Shaping a minibinder for an HTH arsR-type domain-containing protein

How can a small helical binder fit a surface that mixes positive charges, small polar groups and exposed hydrophobic side chains? This site on an HTH arsR-type domain-containing protein poses that problem, since any polar group that gives up its water needs a new partner. All structures and binding effects here are model predictions, and experiments might show something different.

Target: MTTATQPSKAASDDACCSTASEGGLSEEAAEQVASLLKALADPVRLRLYSAIAARGEEVCVCDIPDVGVAQPTVSHHLRKLRDAGLVDCERRGTWVYYWAVPEALNAARDFMSGNAPGA

Starting binder: PPSEEELDEYMEEFLDKNFQKIQKIGGLNITPKQFYNNFFVFYDTSDADEFFDELDPDSANREQIKEIFKKMQKDMEEFLKELDLD

Computed backbone of the complex, before any changes:
């Protein structure tokens, strides 16, 4: 009578359960990617984002170029970009500085190219 | 729920109207860009006092301007809560 002891498991499957395993983004990931795309789906916001990202470092709100809309509108659009995680900001004294978050678009870029996240 | 254009119009009018109130009071050396962007950074009320302490701690009109700023934050919170309830 032979008693079979189960051999040691060598499962290396910790990363195989990504959000895309069932043929698409999870509900949560889809909402995040859609939020990013919606935030950029406006010509004013796209110009503001590109101007901030082109600096490669933080920029004072006073140095953000004129994009042809009123100042309250500019500030509101910067808030929409911040709420979407595309830019971040910090108050220094009485001025606010903005910078682009470099990883913010990776999920959207990876989705559109068909790659897994983090590749 | 309001359209994105309706939200943009509300925000523009809201910010512009309140900055005009501050301009009428005077005594605060702040530009529109400073005001609008600081308002969004101070989305809760806790940082507003620190902002005004850094900007002009001795202004005779400081308390009047702080009341406008606190009212703005309360009005915005109420507006956003109404959107979330729908």

Each mutant is made from, and compared with, the incumbent, the best design so far.

What does Met11Gln/Asn38Val/Glu54Val do to the starting binder? Predicted affinity decreases. No reliable pose emerges, so the cause is uncertain, although valine cannot supply a side-chain hydrogen bond like that from Asn38 to the target's Thr94 backbone.

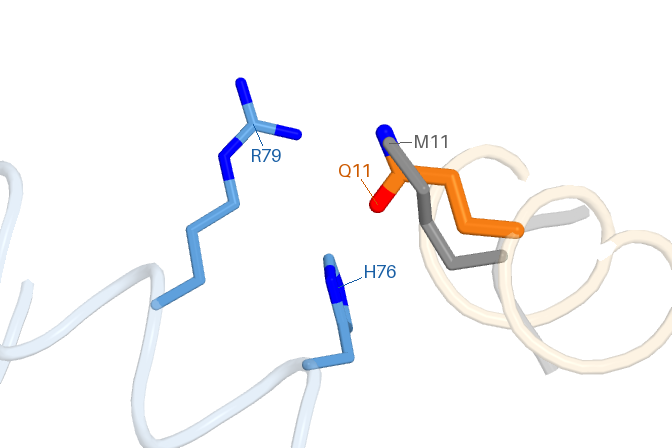
Met11Gln is overlaid on the starting pose, with the old side chain gray, the new orange, and target His76 and Arg79 blue. Throughout, dashed lines are the polar contacts of just the one model drawn; the description keeps to bonds found in a majority of the models.

How does Met11Leu/Tyr36Glu/Tyr43Asp fare? It is predicted to bind more tightly and becomes the incumbent. Where Tyr43 hydrogen-bonded to target Arg79, Asp43 forms salt bridges with both Arg79 and Arg82. Leu11 extends the packing from target His76 to Pro72 and Thr73, while Glu36 gives up most of tyrosine's contact. Charge pairing plausibly helps, but the whole pose also shifts.

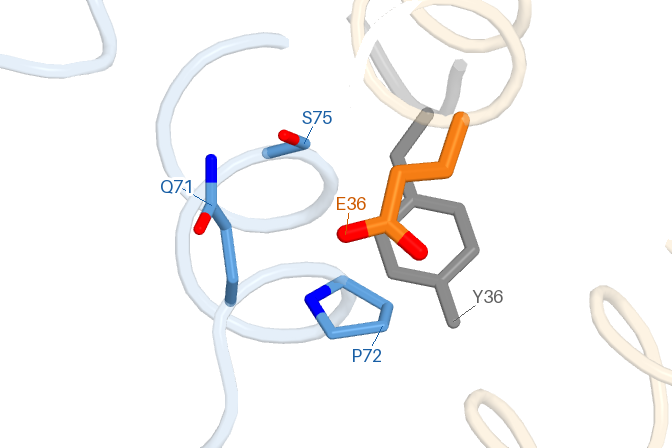
Tyr36Glu is shown with target Gln71, Pro72 and Ser75.

What follows from Asn37Ile/Leu80Asp? Predicted affinity increases greatly, and both substitutions are kept. Ile37 trades hydrogen bonds to target Gln71 and Ser75 for a hydrophobic patch of Val61, Trp95 and Val96. Asp80 hydrogen-bonds to target His76, where leucine only packed, and binder Asp84 gains a salt bridge to target Lys80. Either substitution could account for the gain.

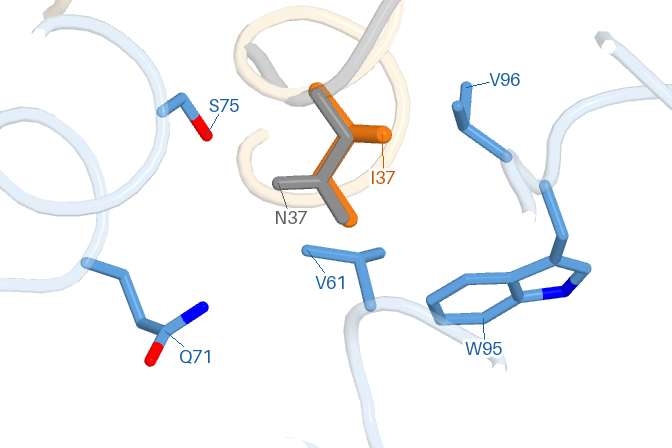
Asn37Ile appears among target Val61, Gln71, Ser75, Trp95 and Val96.

Where does Asn38Glu/Val41Phe/Asp47Gln land? It scores below the incumbent. Glu38 pairs with target Arg91 but loses the Thr94 backbone bond, Phe41 spreads along the target's strand, and Gln47 reaches the Arg91 backbone. These additions apparently fail to offset the losses, which include binder Asp43's bridge to target Arg79.

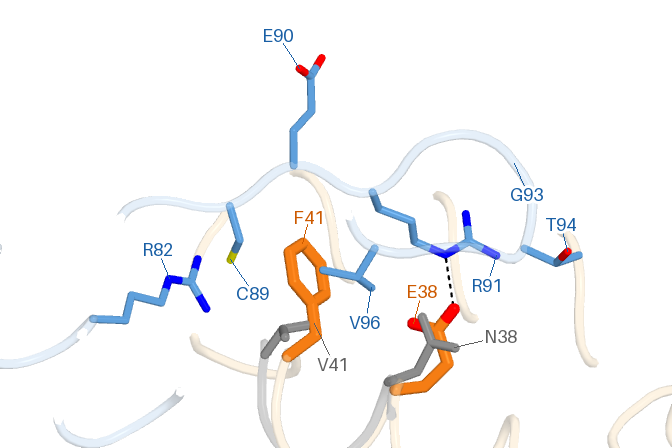
Val41Phe and Asn38Glu are shown near target Arg82, Cys89, Arg91 and Thr94.

What about Asp43Thr/Asp80Glu? The predicted effect is strongly negative. Glu80 keeps the bond to target His76 and adds a bridge to Arg79, but uncharged Thr43 loses both of its arginine partners. An acid elsewhere seems a poor replacement for one in this binder loop.

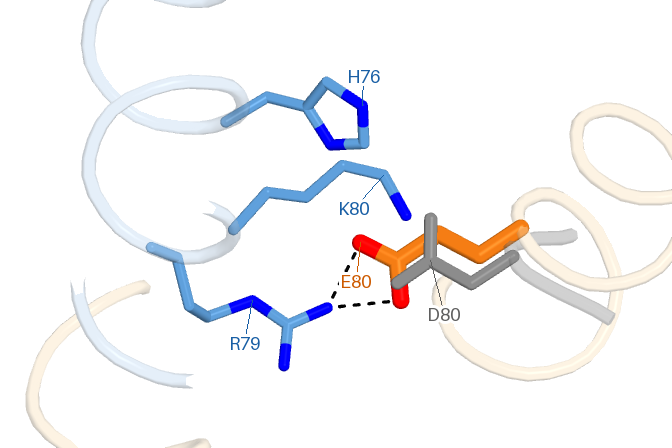
Asp80Glu is drawn with target His76, Arg79 and Lys80.

How does the second helix respond to Glu36Pro/Asn38Gly? This mutant is predicted to bind more weakly. Hydrogen bonds to target Ser75 and Thr94 disappear, and both proline and glycine tend to destabilize helices, which may add to the cost.

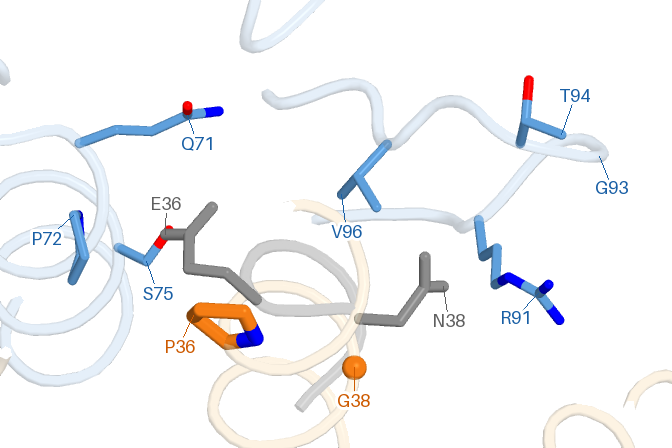
Glu36Pro and Asn38Gly appear with target Pro72, Ser75, Arg91 and Thr94.

What does Phe40Tyr/Asp43Glu/Glu50Leu bring? Predicted affinity decreases sharply. Glu43 retains the bridge to target Arg82 but loses Arg79, suggesting that length matters as well as charge. Tyr40 still lies against target Ser75 and His76, and binder position 50 remains peripheral.

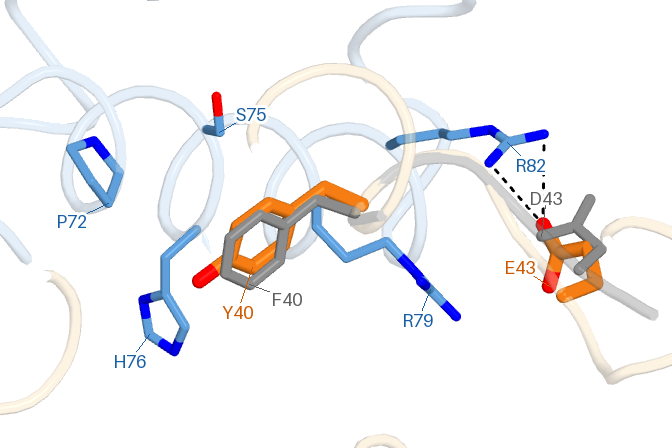
Phe40Tyr and Asp43Glu are shown beside target Ser75, His76, Arg79 and Arg82.

And Phe79Tyr/Asp80Pro, in the fourth helix? It scores far below the incumbent. Binder position 79 loses its faint contact with target His76, and position 80 loses its hydrogen bond to that residue. Proline may also distort the helix.

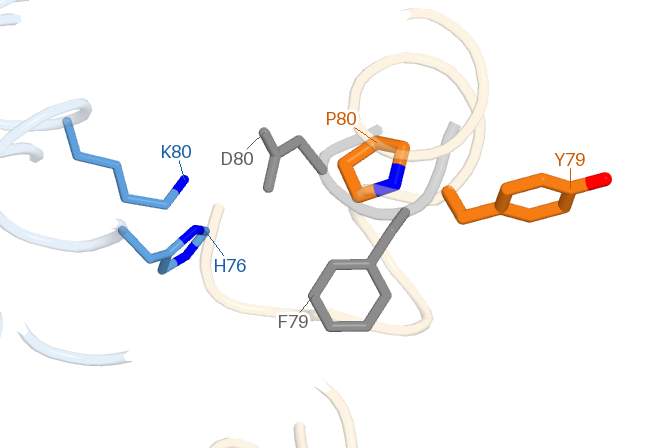
Asp80Pro and Phe79Tyr are drawn with target His76 and Lys80.

How does Val41Leu/Asp47Gln/Asp80Leu compare? It is predicted to be strongly deleterious. Leu80 touches target His76 but cannot replace aspartate's hydrogen bond, a likely cost. Leu41 shifts from target Cys89 toward Arg91, while Gln47 makes no lasting contact.

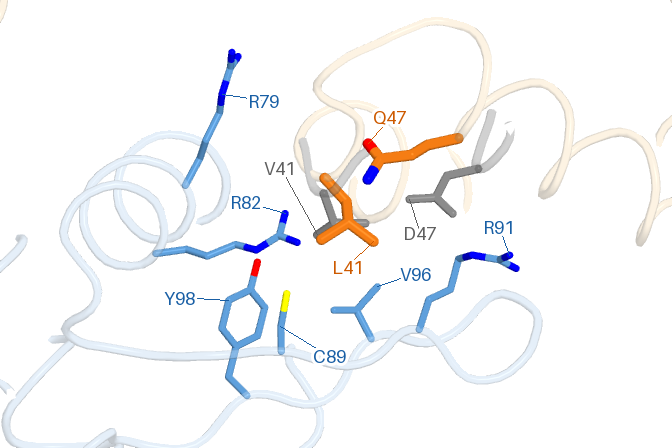
Val41Leu and Asp47Gln appear with target Arg82, Cys89, Arg91 and Val96.

What happens with Leu7Gln/Gln34Ser/Asp43Glu? The mutant is predicted to bind much more weakly. In a shifted pose, Gln7 leaves target Thr73 and the short Ser34 loses packing against target Thr94 and Trp95. Glu43 again holds only one of the target's arginine pair, this time Arg79.

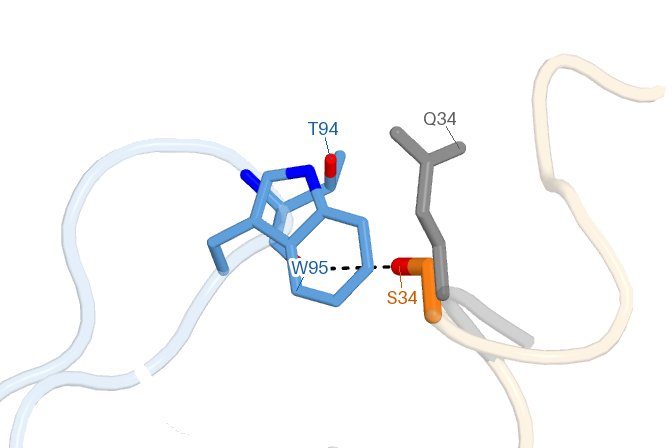
Gln34Ser is shown beside target Thr94 and Trp95.

What is the effect of Leu15Met/Asp47Arg? It is predicted to be neutral, and the incumbent stays. Methionine rests on target Pro72 as leucine did. Binder position 47 has no stable partner either way, which may explain why reversing its charge is tolerated.

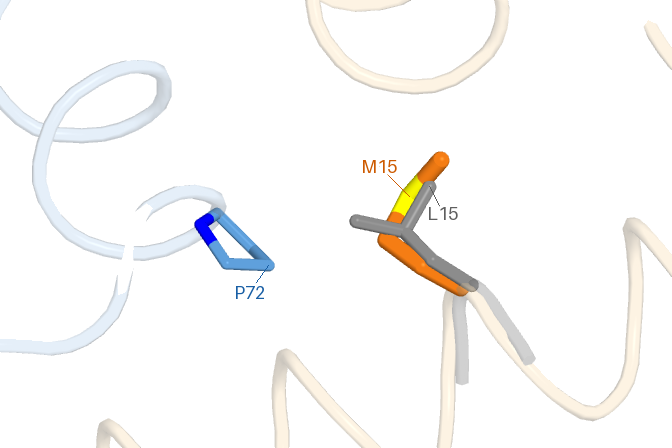
Leu15Met is drawn against target Pro72.

How does Ile37Asn/Gln73Asn turn out? The predicted effect is negative. Asn37 only grazes the target, giving up isoleucine's packing on Val61, Trp95 and Val96. Binder position 73 lies outside the interface, so the lost hydrophobic contact is the likelier cause.

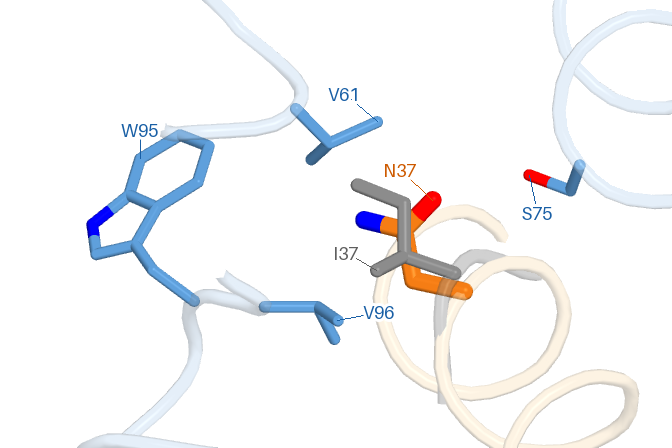
Ile37Asn appears with target Val61, Ser75, Trp95 and Val96.

What comes of Leu7Ile/Phe42Gly/Phe51Lys? It scores far below the incumbent, with no dependable pose to interpret. Previously, Phe42's backbone bonded to target Arg79 and Phe51 touched target Thr94. Glycine might loosen the binder's loop, and lysine might be repelled by nearby target arginines.

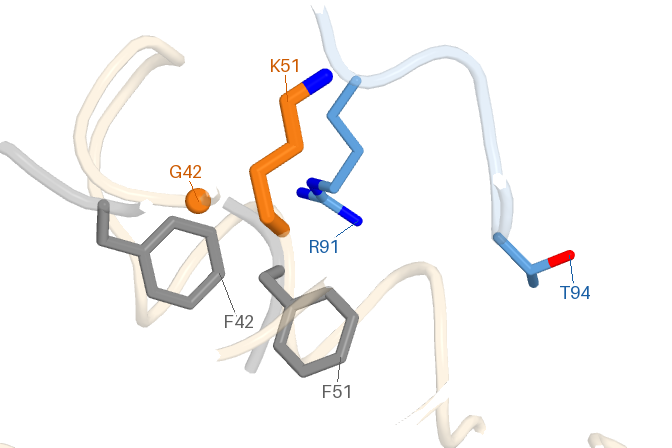
Phe51Lys and Phe42Gly are shown with target Arg91 and Thr94.

Where does Glu12Val/Lys24Glu/Phe69Ile stand? It is predicted to be beneficial, and all three substitutions carry forward. Glu12 lay against target Ala70 and Pro72, whereas Val12 touches just Pro72, whose nonpolar ring may suit it better. Glu24 and Ile69 have no persistent target contacts, though they could act through charge or folding.

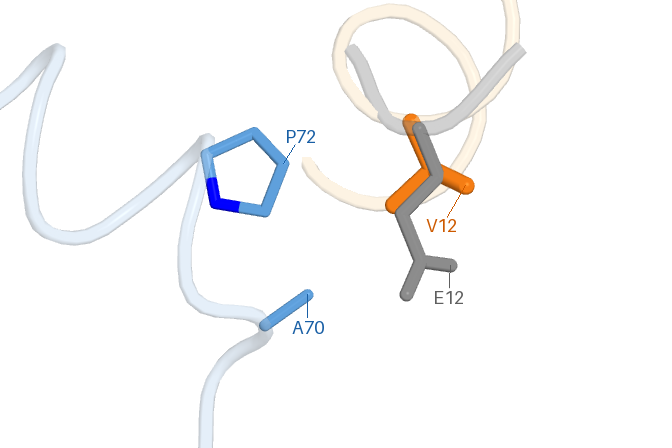
Glu12Val is drawn beside target Ala70 and Pro72.

What does Glu4Asp/Asn38Ala/Asp80Leu do? Predicted affinity decreases steeply. The shorter Asp4 no longer reaches target His77 or Val44, and Ala38 loses the bond to target Thr94. Leu80 forfeits both the hydrogen bond to target His76 and the incumbent's salt bridge to Lys80. All three may contribute.

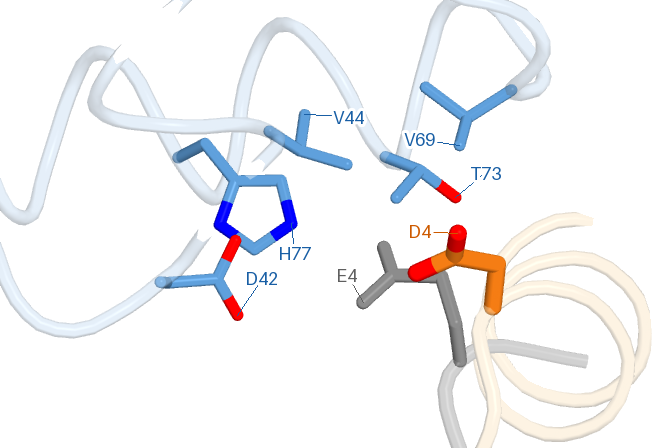
Glu4Asp appears among target Asp42, Val44, Val69, Thr73 and His77.

How about Leu7Tyr/Phe40Tyr/Val41Leu? This mutant is predicted to bind far more weakly. Tyr7 gains a hydrogen bond to target His76, but Tyr40 leaves target Pro72, and Leu41 loses target Cys89 and the backbone bond to Arg82. Binder Glu4 also releases target His77, suggesting that the extra bulk disturbs the fit.

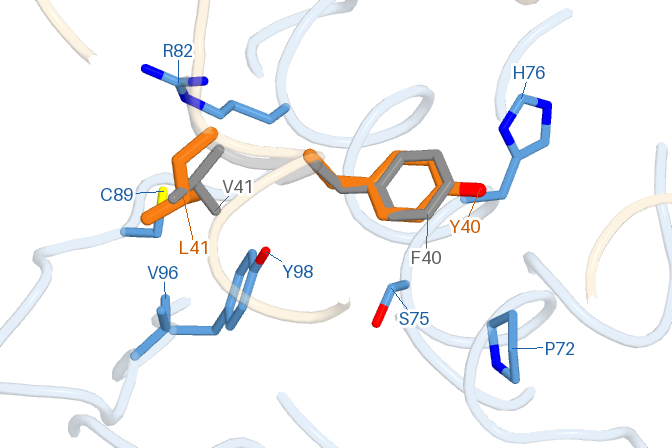
Phe40Tyr and Val41Leu are shown with target Pro72, His76, Arg82 and Cys89.

What results from Leu11Glu/Phe51Tyr? The pair is predicted to be deleterious. Glu11 keeps leucine's contacts and adds a hydrogen bond to target His76, perhaps too little to pay for partly burying a charge. Tyr51 loses target Thr94, and binder Glu4 and Leu7 also shed contacts.

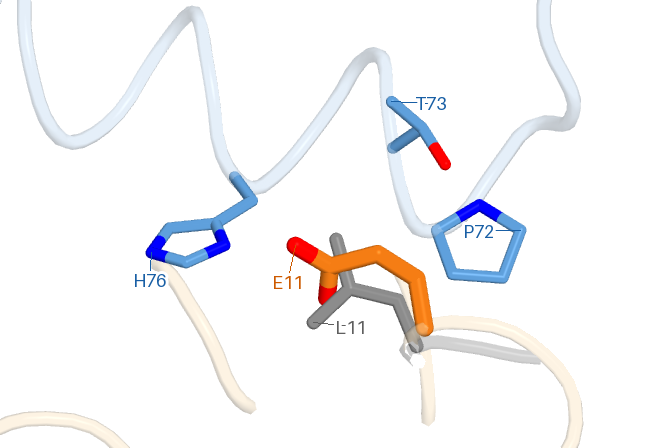
Leu11Glu is drawn with target Pro72, Thr73 and His76.

How does Val12Ile/Phe40Leu/Asp43Ala perform? The predicted effect is large and negative. Ala43 cannot pair with target Arg79 or Arg82, Leu40 loses target His76, and Ile12 moves from target Pro72 to Ala70. The missing salt bridges are a plausible main cause.

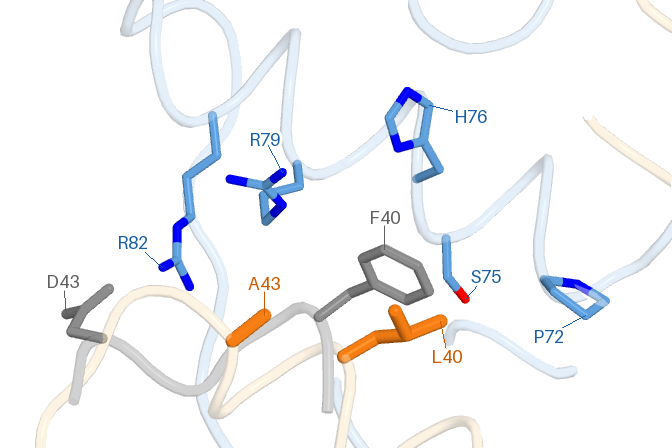
Phe40Leu and Asp43Ala appear beside target Pro72, Ser75, His76, Arg79 and Arg82.

The best design overall carries Met11Leu/Glu12Val/Lys24Glu/Tyr36Glu/Asn37Ile/Tyr43Asp/Phe69Ile/Leu80Asp. It is predicted to bind far more tightly than the starting binder, with a confidently modelled interface.

Final binder: PPSEEELDEYLVEFLDKNFQKIQEIGGLNITPKQFEINFFVFDDTSDADEFFDELDPDSANREQIKEIIKKMQKDMEEFDKELDLD

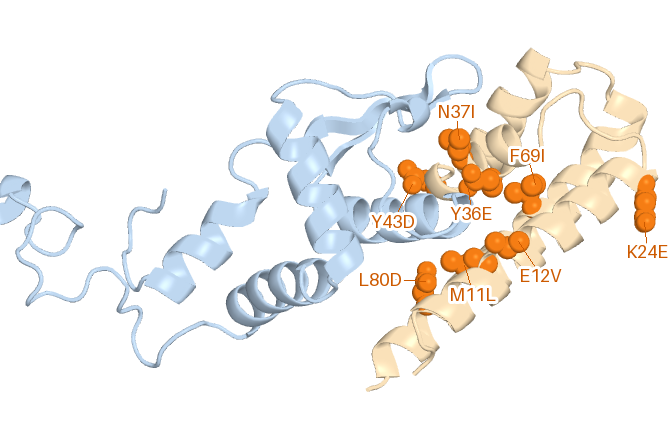
The final complex shows the target pale blue, the binder pale orange and the changed side chains as orange spheres.

What does this target want from a binder? Substitutions always came in groups, so individual preferences are inferences. The predictions favor short acids facing its basic helix: binder Asp43 at target Arg79 and Arg82, and binder Asp80 at target His76 and Lys80, supported by binder Asp84. They also favor nonpolar packing, with Ile37 on the target's Val61, Trp95 and Val96, a compact Val41 by target Cys89, and binder Leu11, Val12, Leu15 and Phe40 around target Pro72. Binder Gln34 and Asn38 supply amides that hydrogen-bond to target Thr94.

The predictions argue against replacing either Asp43 or Asp80, even with glutamate, and against removing Asn38, exchanging Phe40, enlarging Val41, making the packing residues polar, or putting proline or glycine into the interface.